Researcher: The target is the chitin-binding type-2 domain-containing protein from Cnaphalocrocis medinalis granulovirus.

Target sequence: MLNRQHKQRETIGDWYNNRNTPDIENCQQYYNRLGILMSCPHDQRFDIVNTHDCRHYYLTNCKNRYNASFISCENIYNMLPTIEPFRNCNQYIDCSNNHLYTCPPQHNYDIELQKCLPKELVECGSRE

Starting nanobody sequence: EVQLVESGGGLVQAGGSLRLSCVASGITLSTLLLAWYRQPPGNERDWVATIRGTRLKYADSVKGRFTVSRDNAKNTLYLQMNSLEPEDTATYYCWDVTNNIWGQGTLVTVSS

Modeller: Every structure and every change in binding discussed here is a prediction, not a measurement.

Researcher: Numbering each chain sequentially, the first mutant is R52Y. The binder's R52, in CDR2, forms salt bridges with target D110 and E112 and a hydrogen bond to the backbone of target L121. Does R52Y cost us any binding?

Modeller: Yes, predicted binding falls sharply, so we keep the starting sequence as the working design. The mutant cannot be placed reliably on the target. Probably a neutral ring cannot stand in for arginine's charge beside these acidic residues.

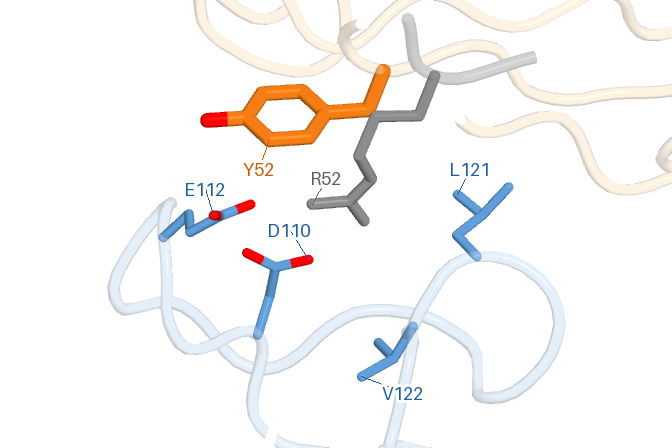
R52Y beside target D110, E112 and L121, with the old side chain gray, the new one orange and target residues blue. Throughout, dashed lines are the polar contacts of just the one model drawn; the text counts only contacts that most of the models share.

Researcher: Binder K57 hydrogen-bonds to the backbone of target E120, while T98 in CDR3 grazes target L113 and K115. Are K57R and T98W likely to reinforce the interaction?

Modeller: No, it is likely left as is, and neither is kept. Arginine preserves the backbone bond and tryptophan rests against target L113. Elsewhere, binder L32 and Y37 gain contacts while T50 and V97 lose some, so the changes may cancel.

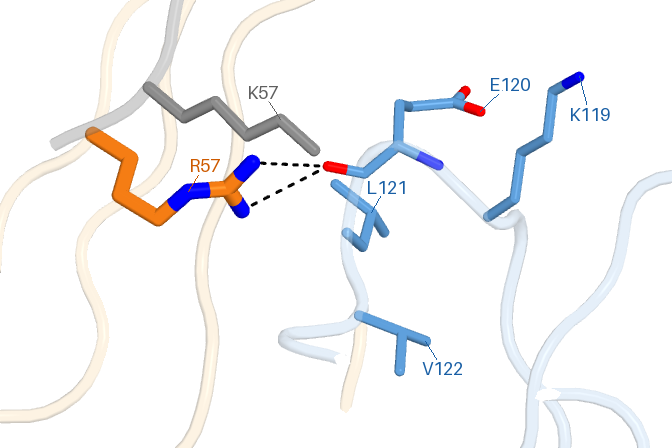
K57R with target K119, E120, L121 and V122.

Researcher: Binder A35 lightly touches target L121. Binder R55 forms salt bridges with target E112 and E123, but lies near the target's own R55. True or false: A35I with R55H strengthens binding.

Modeller: False; predicted binding gets much weaker, and both are dropped. No dependable bound arrangement emerges. Isoleucine might crowd its surroundings, or histidine might fit poorly, but their effects cannot be separated.

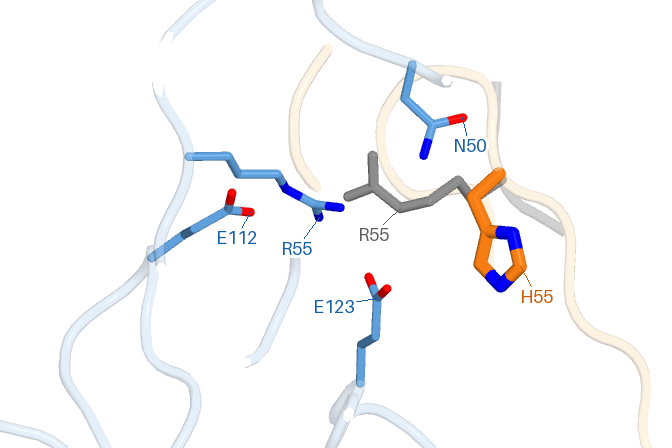
Binder R55H with target N50, R55, E112 and E123.

Researcher: Back to binder K57 and its bond to the target's E120 backbone. Does K57N cost us anything?

Modeller: No cost; predicted binding holds, though without a gain we keep lysine. Asparagine makes no lasting contact, while the binder's framework Y37 bonds to target E120 and its W47 meets target L121. The lysine's bond appears replaceable.

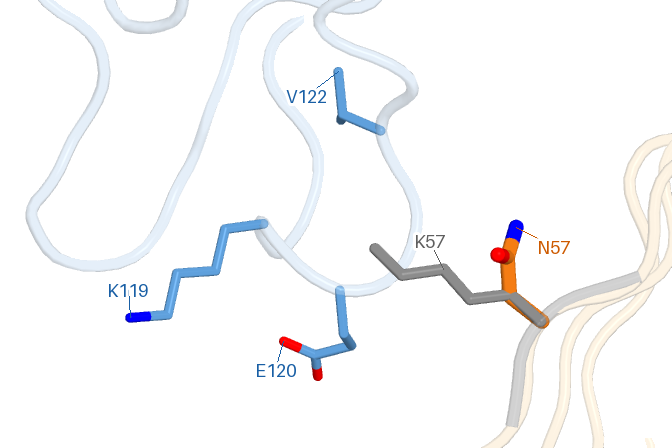
K57N with target K119, E120 and V122.

Researcher: Binder V97, in CDR3, sits against target L117 and L121. Is V97M likely to reinforce the interaction?

Modeller: No, it is likely badly undermined, so valine stays. There is no trustworthy complex to inspect, but the longer methionine may not fit where compact valine meets these leucines.

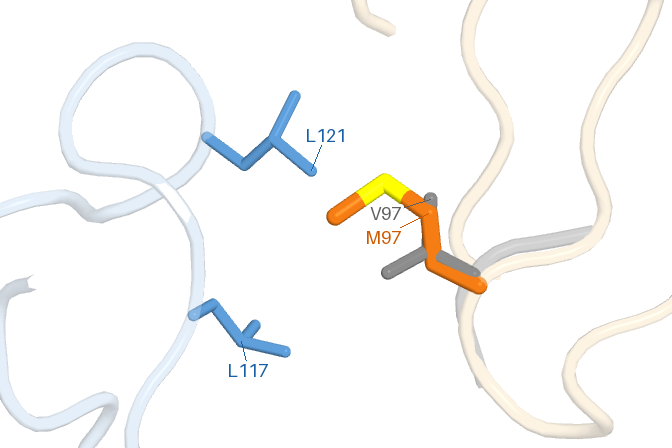
V97M laid onto the earlier design's pose, with target L117 and L121.

Researcher: Binder L34 has no stable contact, and binder R55 lies among target E112, E123 and R55. True or false: L34N with R55F strengthens binding.

Modeller: True, predicted binding improves, and both enter the working design. Phenylalanine lies against target V122 and E123. Binder T50 gains a hydrogen bond to target E120 and binder T54 to target N50, while binder R52 and K57 lose their bonds to the target's L121 and E120 backbone. Removing repulsion from target R55 may help, though neither replacement can take sole credit.

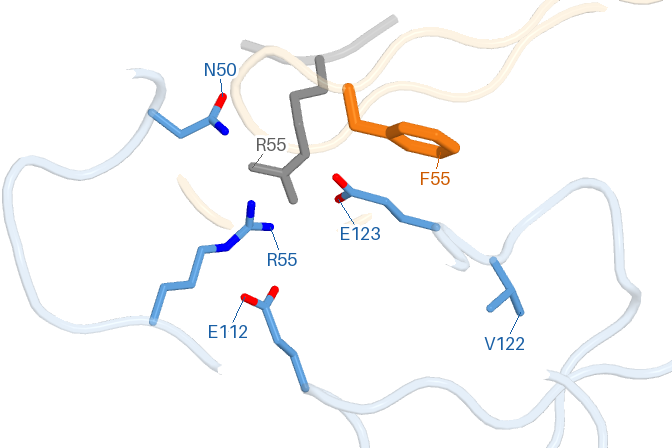
Binder R55F with target N50, R55, E112, V122 and E123.

Researcher: Binder T50 now bonds to the target's E120 backbone and touches its L121, and binder R52 still pairs with target D110 and E112. Do T50I and R52K cost us binding?

Modeller: Yes, a large loss is predicted, so neither is kept. The mutant's placement is uncertain. Isoleucine lacks threonine's hydroxyl, and lysine keeps the charge without arginine's broad hydrogen-bonding group; either could be responsible.

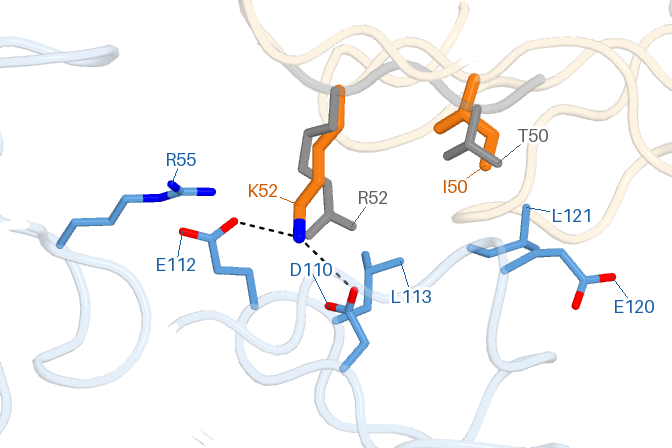
R52K and T50I with target D110, E112, E120 and L121.

Researcher: Binder L33 brushes target L113, L117 and L121, binder W95 rests on that same L121, and binder N100 makes no lasting contact. Are L33T, W95Y and N100D likely to reinforce the interaction?

Modeller: No, it is likely left as is, and so is the working design. The smaller T33 and Y95 only skim target L121, D100 stays unengaged, and binder T54 gains contact with target V49. Bulk at 33 and 95 seems dispensable.

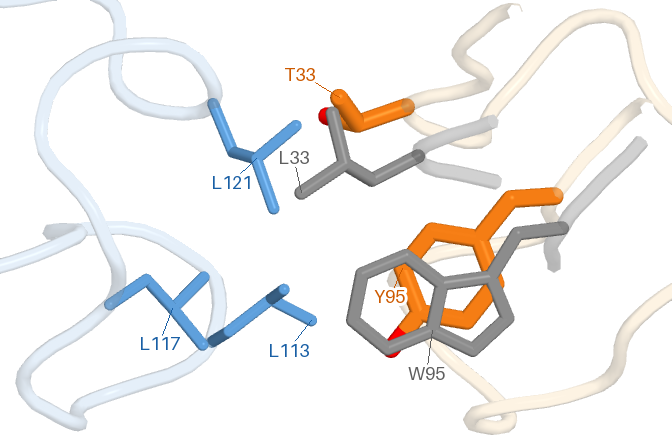
L33T and W95Y with target L113, L117 and L121.

Researcher: Binder T31, in CDR1, has no regular partner on the target. True or false: T31E strengthens binding.

Modeller: False; predicted binding is essentially unchanged, and threonine stays. Glutamate just reaches target T51, probably too peripheral a contact to matter.

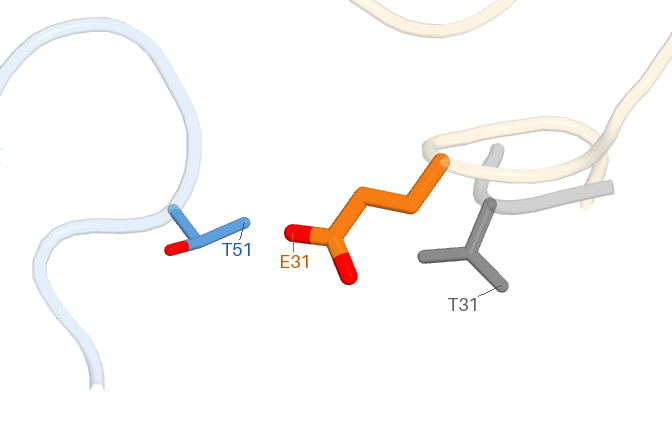
T31E with target T51.

Researcher: Binder T54 touches target N50 and hydrogen-bonds to it through backbone and side chain. Binder F55 covers target V122 and E123, while binder N100 is unengaged. Do T54S, F55T and N100D cost us anything?

Modeller: No cost; modelled binding holds, but none is adopted. S54 and T55 lose steady contact, and D100 grazes target K115. Compensation may come from binder R52 regaining its bond to target L121, and from binder L32 and W95 meeting target L113 and P118, respectively.

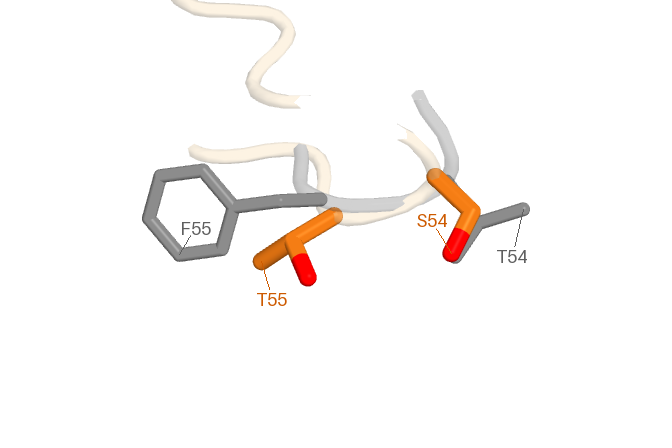
T54S and F55T, with the old binder laid onto the new pose.

Researcher: Now F55T comes with T98S. The binder's phenylalanine lies on target V122 and E123, and its T98 on target L113. Is this pair likely to reinforce the interaction?

Modeller: No, it likely stays about level, and we keep neither. T55 disengages and S98 only brushes target L113 and K115, but binder L32 and L33 settle against that L113. The ring at 55 appears optional when other contacts adjust.

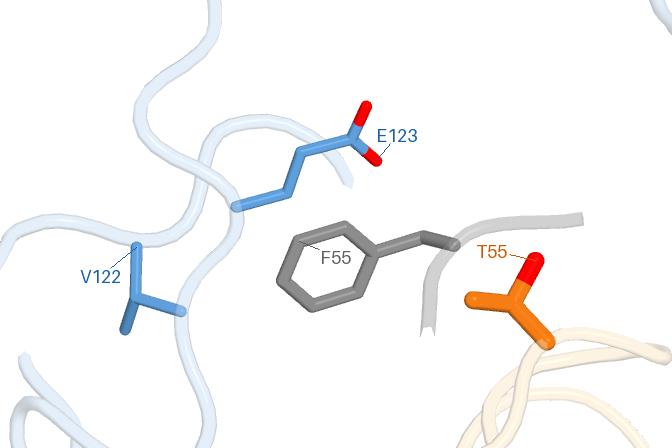
F55T with target V122 and E123.

Researcher: Take binder F55 again, on target V122 and E123, along with binder W95, on target L121. True or false: F55N with W95L strengthens binding.

Modeller: False; computed binding hardly moves, so the working design stands. N55 skims target E123 and L95 loses contact, while binder L32 reaches target E112 and L113. Tolerance of small neutral residues at 55 suggests that losing arginine may matter more than gaining a ring.

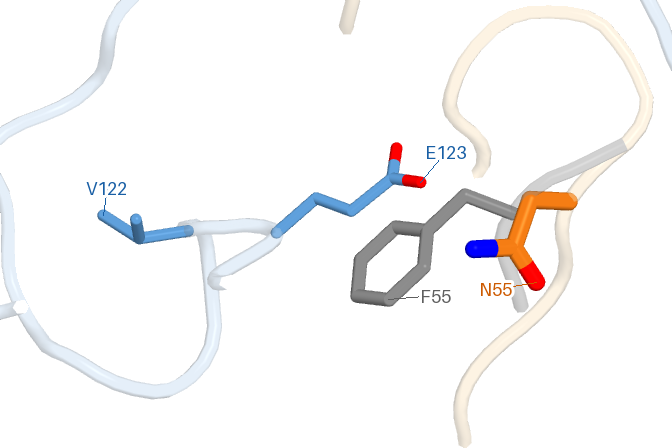
F55N with target V122 and E123.

Researcher: Binder T54 bonds to target N50, binder F55 meets target V122 and E123, and binder V97 presses on target L121. Do T54S, F55W and V97A cost us binding?

Modeller: Yes, predicted binding drops, and all are set aside. Serine keeps a hydrogen bond to target N50 and tryptophan spans target L121 to E123, but alanine no longer holds L121. Losing valine's contact is a plausible cause, though the larger ring could contribute.

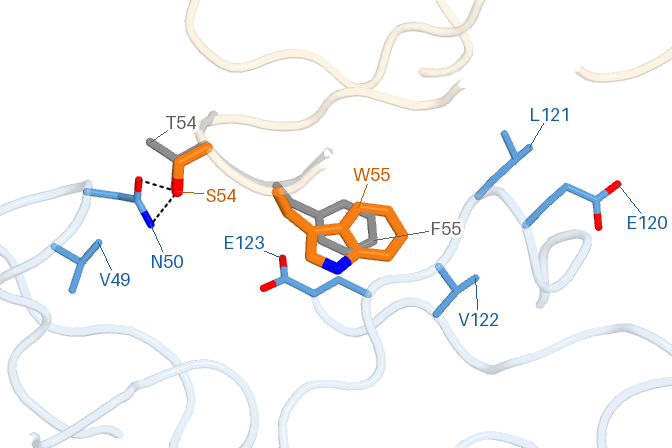
F55W and T54S with target N50, L121, V122 and E123.

Researcher: Binder L33 makes only glancing contact with target L113, L117 and L121. Is L33F likely to reinforce the interaction?

Modeller: No, it is likely undermined, and we keep leucine. The ring does sit against target L113 and L121, but binder T50 loses its packing with L121, and binder R52 its packing with target E112. Added bulk may displace more useful contacts.

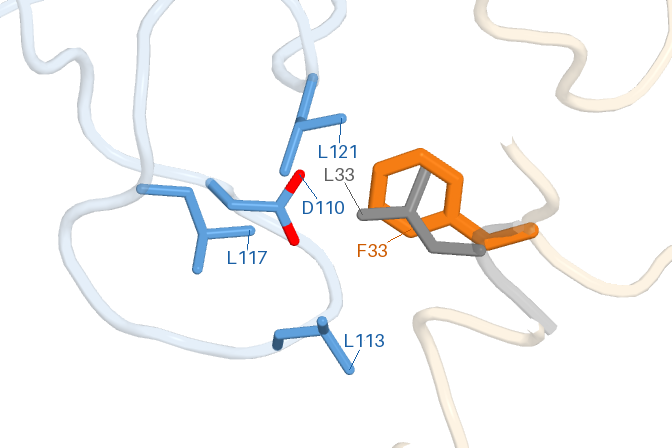
L33F with target D110, L113, L117 and L121.

Researcher: Binder G53, in CDR2, has no persistent contact. True or false: G53Y strengthens binding.

Modeller: True, predicted binding improves, and Y53 joins the working design. Tyrosine lies against target N50, T51 and R55 while the other contacts persist. It probably fills unused space, and its flat, polar-tipped ring is well suited to a surface of polar side chains and arginine.

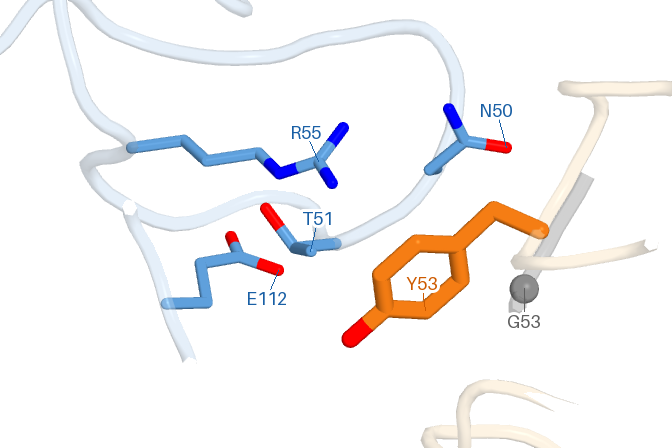
G53Y with target N50, T51, R55 and E112.

Researcher: With Y53 in place, binder T31 still lacks a steady partner. Does T31E cost us anything here?

Modeller: No cost; predicted binding holds, and again we leave it out. Glutamate makes no lasting contact either, so its charge presumably has little to act on.

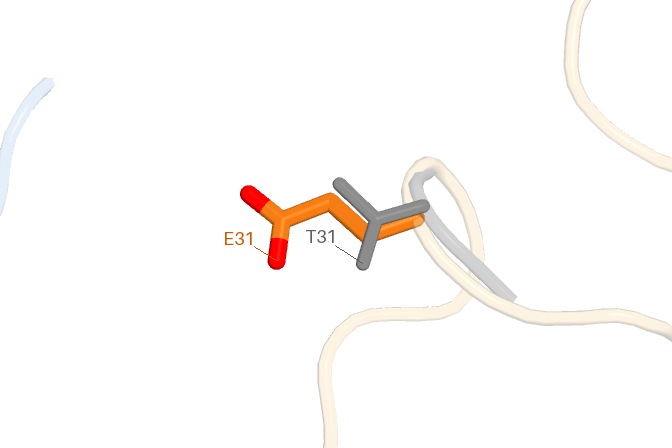
T31E on the binder.

Researcher: Binder L32 is unengaged, binder L33 grazes target D110, L113, L117 and L121, and binder W95 rests on that L121. Are L32I, L33T and W95Y likely to reinforce the interaction?

Modeller: Yes, it is likely reinforced, and all three are carried forward. I32 makes no stable contact, T33 and Y95 skim target L121, and binder Y37 now settles against it. Smaller neighbours may give Y37 room. However, L33T and W95Y bring no gain alongside N100D in the earlier design, so the contacts do not fully explain this result.

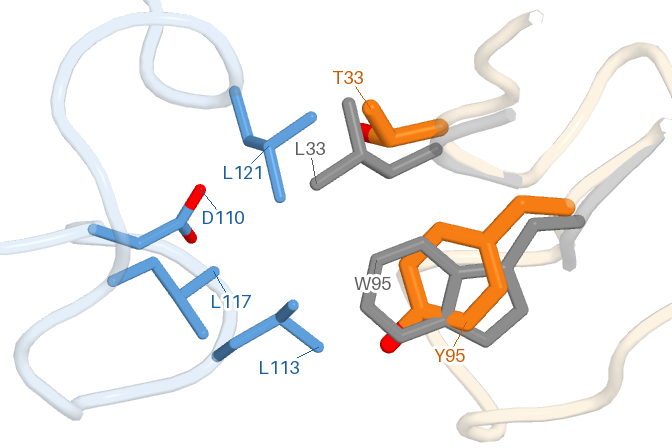
L33T and W95Y with target D110, L113, L117 and L121.

Researcher: Binder T50 bonds to the target's E120 backbone and touches its L121. Binder K57 bonds to the target's K119 backbone and lies along its E120. True or false: T50K with K57E strengthens binding.

Modeller: False; predicted binding gets far weaker, and both are discarded. With no reliable complex, the cause is uncertain. Lysine may be too long for position 50, and glutamate at 57 may repel target E120.

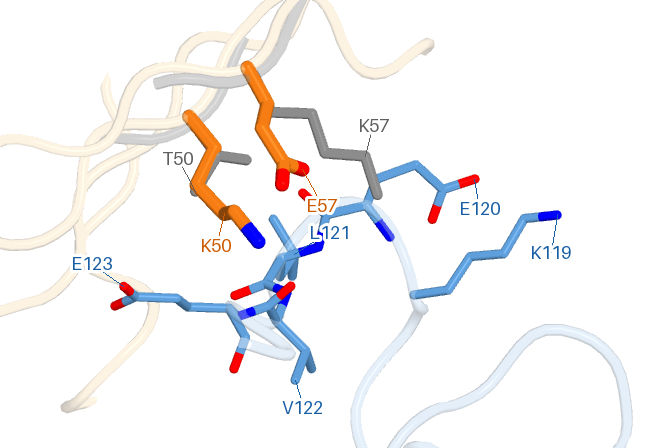
T50K and K57E laid onto the earlier design's pose, with target K119, E120 and L121.

Researcher: Which design comes out best overall?

Modeller: The one carrying L32I, L33T, L34N, G53Y, R55F and W95Y. It is predicted to bind far better than the starting nanobody, and its interface is modelled with confidence.

Final sequence: EVQLVESGGGLVQAGGSLRLSCVASGITLSTITNAWYRQPPGNERDWVATIRYTFLKYADSVKGRFTVSRDNAKNTLYLQMNSLEPEDTATYYCYDVTNNIWGQGTLVTVSS

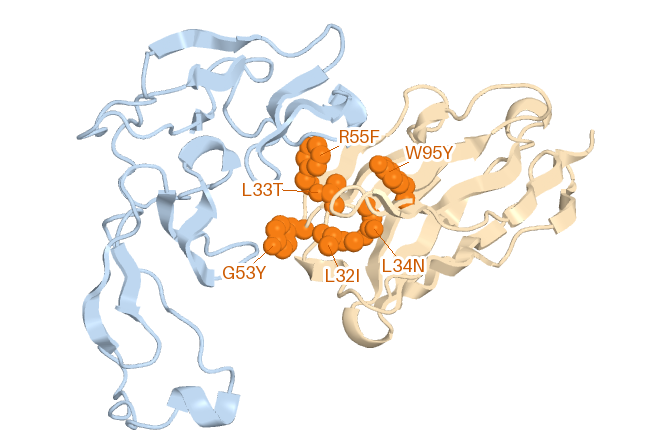
The whole final complex, with the target pale blue, the binder pale orange and side chains that differ from the start as orange spheres.

Researcher: What does this target want from a binder?

Modeller: The predictions favor an interface carried largely by CDR2. They favor arginine at 52 to pair with target E112, tyrosine at 53 against target N50, T51 and R55, and threonine at 50 to bond to the target's E120 backbone. Position 55 appears to suit a neutral residue: phenylalanine covers target V122 and E123, though mutants with threonine or asparagine fare similarly. The hydrogen bonds from binder T54 and K57 look replaceable.

Around target L121, the predictions favor a close fit over bulk, with compact valine at 97, framework Y37 alongside, and a modest side chain at 33. Binder W47 against target E120 and binder T98 against target L113 complete the surface.

They argue against tyrosine at 52, methionine at 97 and phenylalanine at 33, each unfavorable alone. The combinations T50I with R52K, T50K with K57E, A35I with R55H, and T54S with F55W and V97A are also predicted to weaken binding, although no single member of them can be blamed.